# Mutating a nanobody against a cyanobacterial DUF6883 protein

Our target was a DUF6883 domain-containing protein from Cyanophyceae, or possibly one domain of it: MKLPYGDQADVKQITDKLQTYSLSLTHPNGKHKARLFRAKLGITINNQDFLITKLREVAAHYKNFELTNSDQYGERYVAVFPMTTTVGTAQILSAWIIRPGETYPRLTSVYPIRN

Our starting binder was this nanobody: EVQLLESGGGLVQAGDSLRLSCAASGRTFSSLAMGWFRQAPGKEREFVAAIMSVGDSTYYADSVKGRFTISRDNAKNTVYLQMNSLKPEDTAIYYCAALVPKGGKRVDEEEDYDYWGQGTQVTVSS

The site lay mostly on target loops, at P4, Y5, A9, D10 and the stretch from P100 to Y104, with Q8 in a helix and E75 on a strand. Residues are numbered sequentially along each chain, without an antibody scheme, and both chains have relevant residues near 100, so keep an eye on which is which.

None of these nanobodies was made or assayed, and every structure and effect on binding is a prediction. Each mutant was built from, and compared with, the best design up to that point, which we'll call the parent.

## 1. V107L

We began in CDR3, where V107 rested against target G101 and shared a backbone hydrogen bond with it. Leucine adds one carbon and moves the branch outward.

The predicted effect was strongly negative, and the mutant could not be placed on the target with confidence. Valine's early branching favors an extended backbone, so it may have supported that hydrogen bond while fitting closely against the glycine.

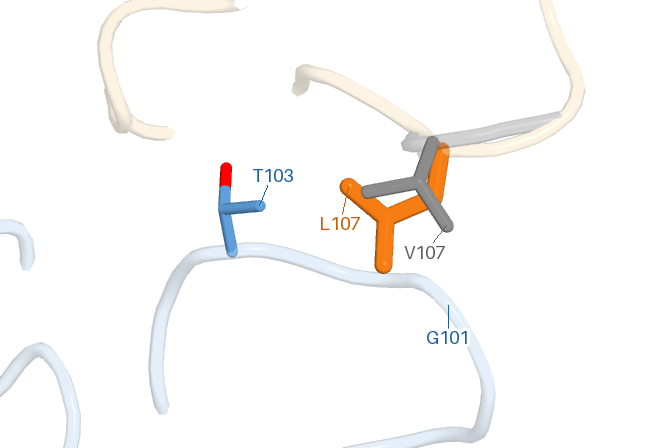
V107L laid onto the parent's pose near target G101 and T103, with the old side chain gray, the new one orange and target residues blue. These views use one predicted model apiece and draw its polar contacts as dashes; the discussion ignores those that don't recur across predictions.

## 2. A33I

In CDR1, A33 made no steady contact with the target. This mutant replaced its methyl group with a larger, branched hydrocarbon.

Here the predicted effect was positive, and A33I joined the parent. I33 reached target Y5 and T103, probably filling space that alanine had left empty. The gain came even though binder P101 lost contact with target T103, and binder R106 lost its salt bridge to target E102.

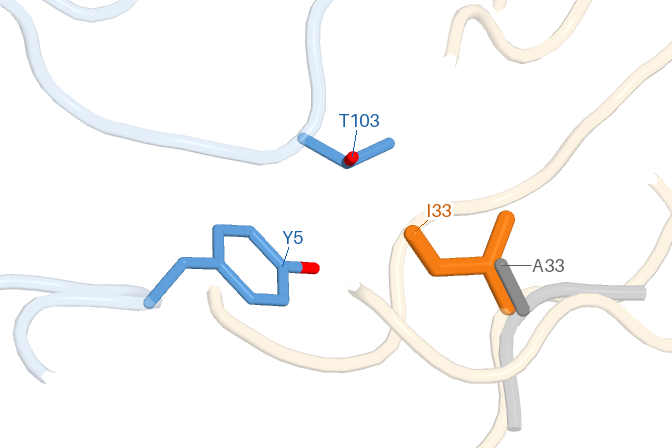
A33I beside target Y5 and T103.

## 3. R106L

R106, in CDR3, still donated a hydrogen bond to the backbone of target P100. Leucine offered a shorter, purely nonpolar side chain.

The change had a large negative predicted effect and left no reliable pose. Leucine's side chain cannot donate a hydrogen bond, so losing that link to the target's backbone was a plausible cause.

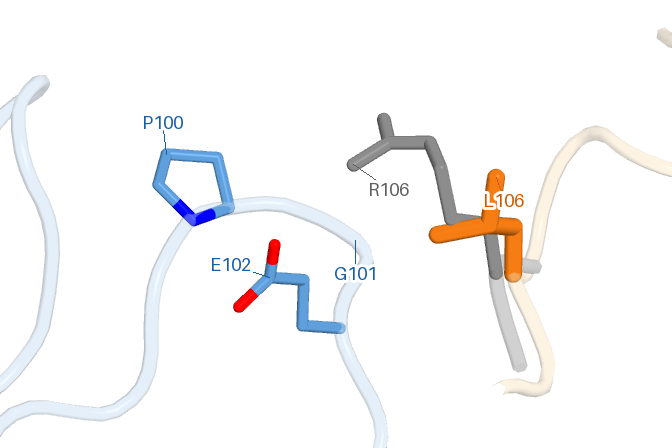
R106L with target P100, G101 and E102.

## 4. M52F

Next, in CDR2, the flexible M52, which lay against target Y5, became an aromatic phenylalanine.

This had a positive predicted effect and was carried forward. F52 kept the contact with Y5 and added one with target G101. A flat, rigid ring likely suited both a tyrosine and the exposed backbone of a glycine, spanning the two target loops.

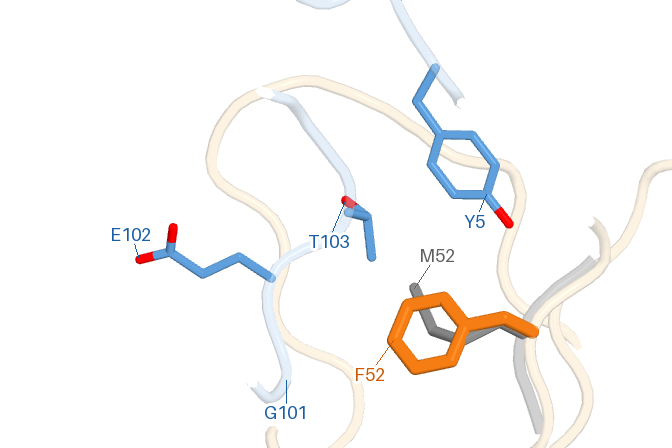
M52F among target Y5, G101, E102 and T103.

## 5. I33L

Back in CDR1, I33 touched target Y5 and T103. Leucine has the same atoms, branched differently.

The predicted effect was sharply negative. Yet L33 touched the same two residues, so the contacts alone did not explain the drop. Perhaps isoleucine's shape fitted the space more closely or better suited the local backbone.

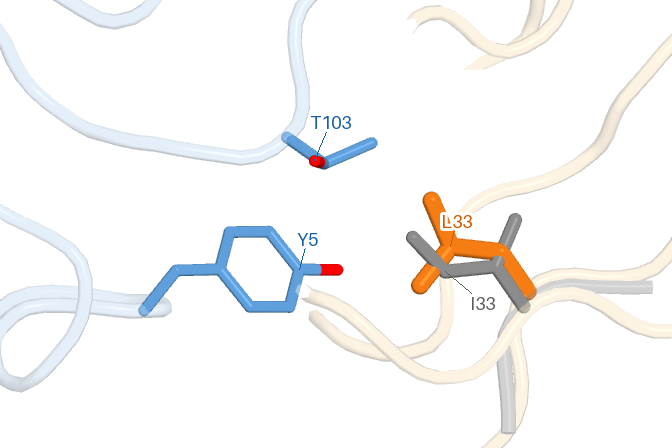
I33L next to target Y5 and T103.

## 6. V54S

V54 of CDR2 sat against target P4 and Y5. Serine made this position smaller and polar.

A strongly negative predicted effect followed, with no dependable binding pose. The rings of proline and tyrosine offer nonpolar surfaces, and a small hydroxyl side chain probably covered them less well than valine's methyl groups.

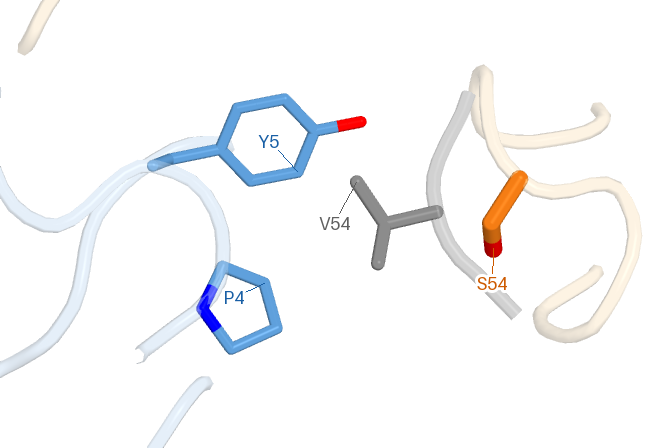
V54S alongside target P4 and Y5.

## 7. P101Y

The nanobody's P101, in CDR3, also leaned on target Y5. This mutant exchanged its compact ring for a large aromatic one.

For this exchange the predicted effect was heavily negative, and the pose became uncertain. Proline restricts the backbone, so removing it may have loosened CDR3 as well as spoiling a close fit against Y5.

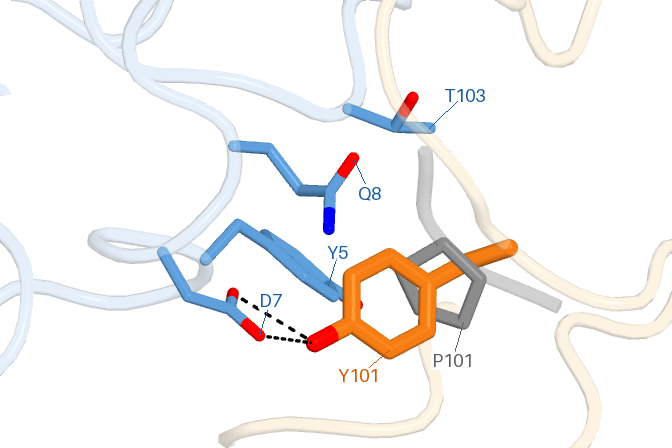
P101Y near target Y5, D7, Q8 and T103.

## 8. I33W

Now I33, still in contact with target Y5 and T103, became tryptophan, the largest side chain.

The predicted effect was negative by a wide margin, and no trustworthy pose emerged. The double ring was probably too bulky for this space. Taken with leucine, it suggested that shape mattered here beyond simple hydrophobicity.

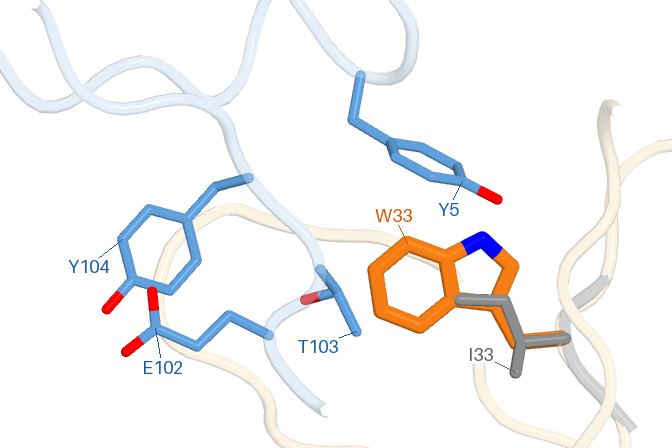
I33W laid onto the parent's pose, with target Y5, E102, T103 and Y104.

## 9. R106Y

In the current parent, R106 hydrogen-bonded to the backbone of target P100 and also lay against target G101. Tyrosine supplied a ring tipped with a hydroxyl.

The mutant had no well-defined pose, and its predicted effect was strongly negative. Tyrosine can donate a hydrogen bond, but its rigid ring may have been unable to bring the donor to where arginine's flexible chain did.

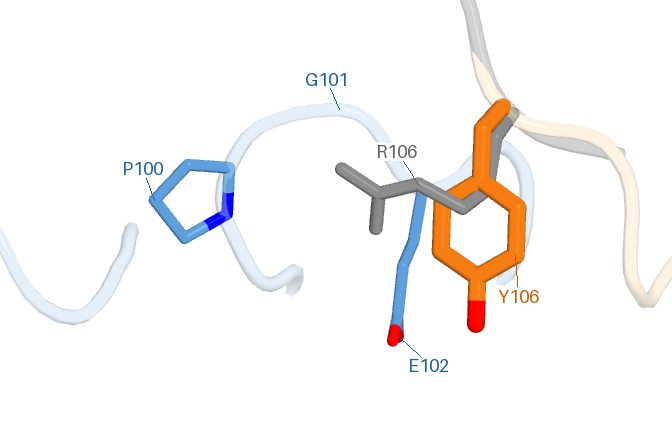
R106Y beside target P100, G101 and E102.

## 10. R106N

This mutant put asparagine, a short polar amide, in place of the same arginine and its contacts with target P100 and G101.

Again the predicted effect was large and negative, with the placement left unresolved. Asparagine was probably too short. Leucine, tyrosine and asparagine all lack arginine's charge and its long, flexible reach, and these mutants could not tell us which mattered more.

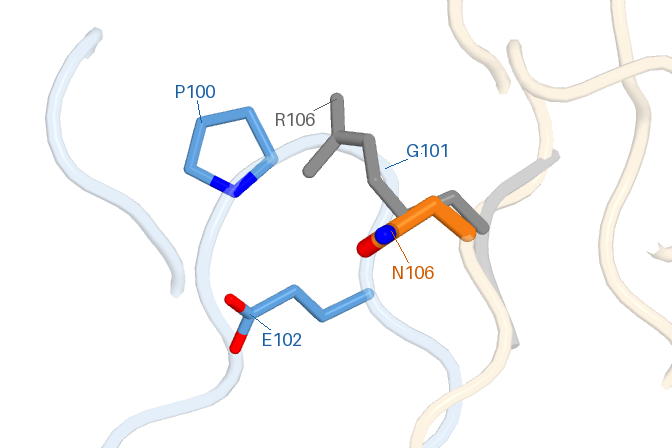
R106N facing target P100, G101 and E102.

## 11. I33A

Here I33, with its contacts to target Y5 and T103, went back to alanine while binder F52 stayed in place.

The predicted effect was steeply negative, and the model no longer settled on a pose. Alanine presumably reopened the gap that isoleucine had filled, and F52 did not compensate. Isoleucine had now outdone a smaller residue, a larger one and its own isomer.

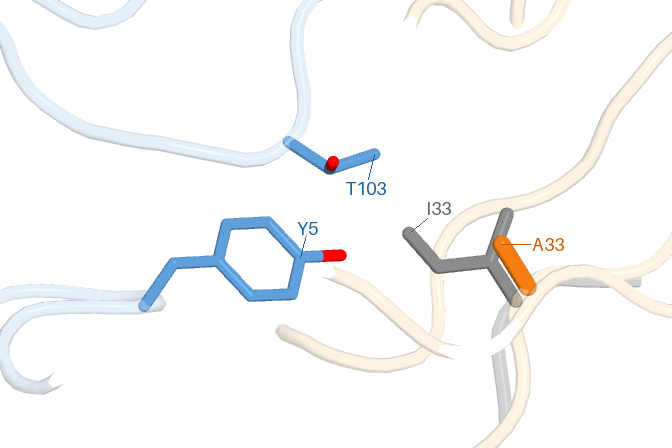
I33A with target Y5 and T103.

## 12. G104E

The nanobody's G104, in CDR3, only grazed the target's Y104. Glutamate introduced a long side chain and a negative charge.

The predicted effect was positive, making this mutant the new parent. E104 lay against target D10 and Y104, although that put it near the like charge of D10. Elsewhere, binder K105 gained contact with target T103, while binder K102 lost its backbone hydrogen bond to that residue. The added contact surface apparently outweighed any repulsion.

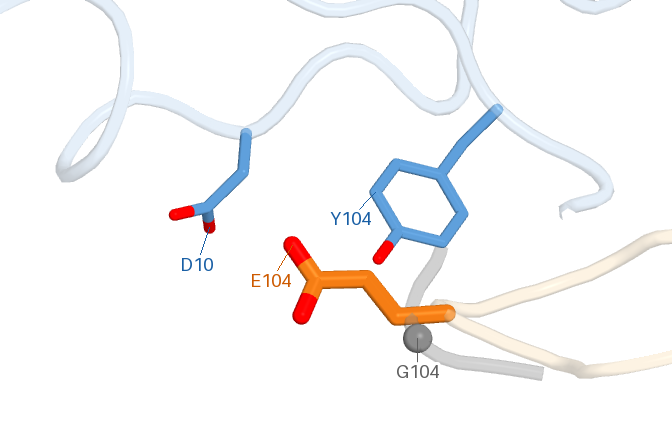
G104E near target D10 and Y104.

## 13. P101D

We returned to binder P101 and its contact with target Y5, this time substituting a small, charged aspartate.

Its predicted effect was strongly negative, without a credible pose. A carboxylate is a poor partner for the face of an aromatic ring. Since tyrosine had also fared badly, proline's compact shape and backbone restraint seemed the best common explanation.

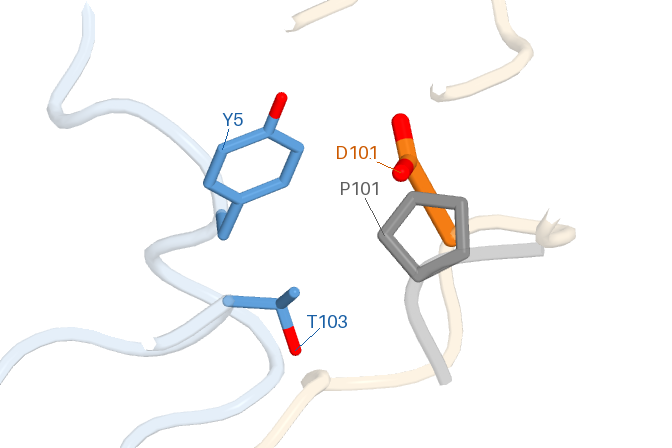
P101D laid onto the parent's pose beside target Y5 and T103.

## 14. S53R

S53, in CDR2, hydrogen-bonded to target Y5 through both its backbone and its side chain. Arginine made it much longer and positively charged.

The result was a large negative predicted effect. R53 still touched Y5, but the hydrogen bonds were gone, as was the contact between binder K105 and target T103. Serine's small size probably allowed the close approach those bonds required.

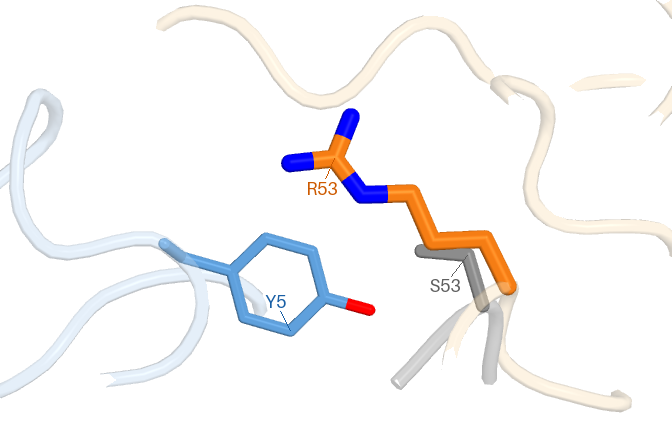
S53R next to target Y5.

## 15. E104R

Binder E104 lay against target D10 and Y104, with its charge close to that of D10. Arginine reversed the charge and lengthened the side chain.

The predicted effect was positive, and we kept the mutation. R104 retained both contacts, added one with target Q8, and hydrogen-bonded to Q8's backbone. Relief from repulsion probably helped too, although no salt bridge with D10 appeared. Both charges had beaten glycine, suggesting that reach mattered here, with charge and hydrogen bonding refining the fit.

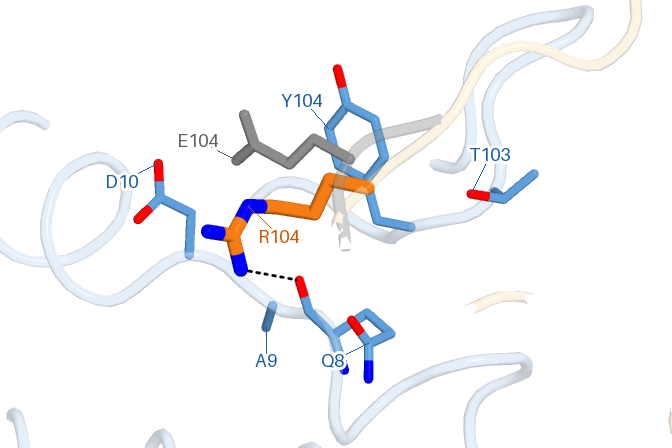
E104R among target Q8, A9, D10, T103 and Y104.

## The resulting design

The best design overall carried A33I+M52F+G104R. It had a confidently modelled interface and was predicted to bind far better than the starting nanobody.

Its sequence was: EVQLLESGGGLVQAGDSLRLSCAASGRTFSSLIMGWFRQAPGKEREFVAAIFSVGDSTYYADSVKGRFTISRDNAKNTVYLQMNSLKPEDTAIYYCAALVPKGRKRVDEEEDYDYWGQGTQVTVSS

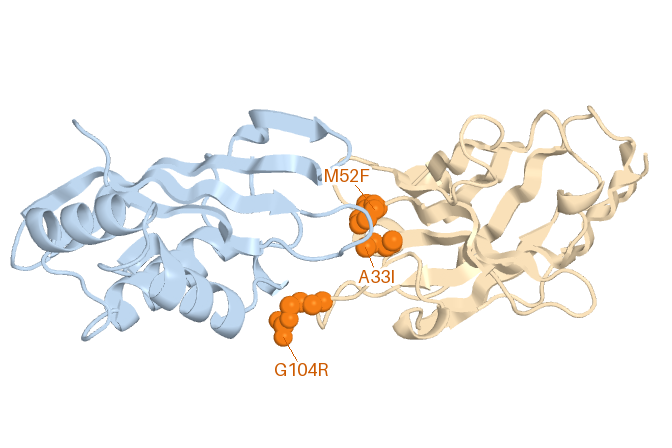
The whole final complex, with the target pale blue, the binder pale orange and the side chains that differ from the start as orange spheres.

## What this target wants

The predictions favored a closely fitted surface around target Y5. The binder supplied it with isoleucine at 33, an aromatic ring at 52, a small hydrogen-bonding serine at 53, a nonpolar valine at 54 and proline at 101. I33 and F52 also reached target T103, tying the two loops together.

Along the target's P100 to Y104 loop, the models favored backbone hydrogen bonds, with the long donor R106 reaching P100 and the compact V107 pairing with G101. Binder position 104 did best with a long, positive side chain lying against target Q8, D10 and Y104. Binder S57, Y59, L99, G103 and K105 also made contacts, but were never varied.

The changes to avoid, by these predictions, were resizing or reshaping I33, adding bulk at 53, making 54 small and polar, and replacing P101 or R106. Even leucine in place of I33 or V107 was strongly disfavored, so similar chemistry was no guarantee of a similar fit.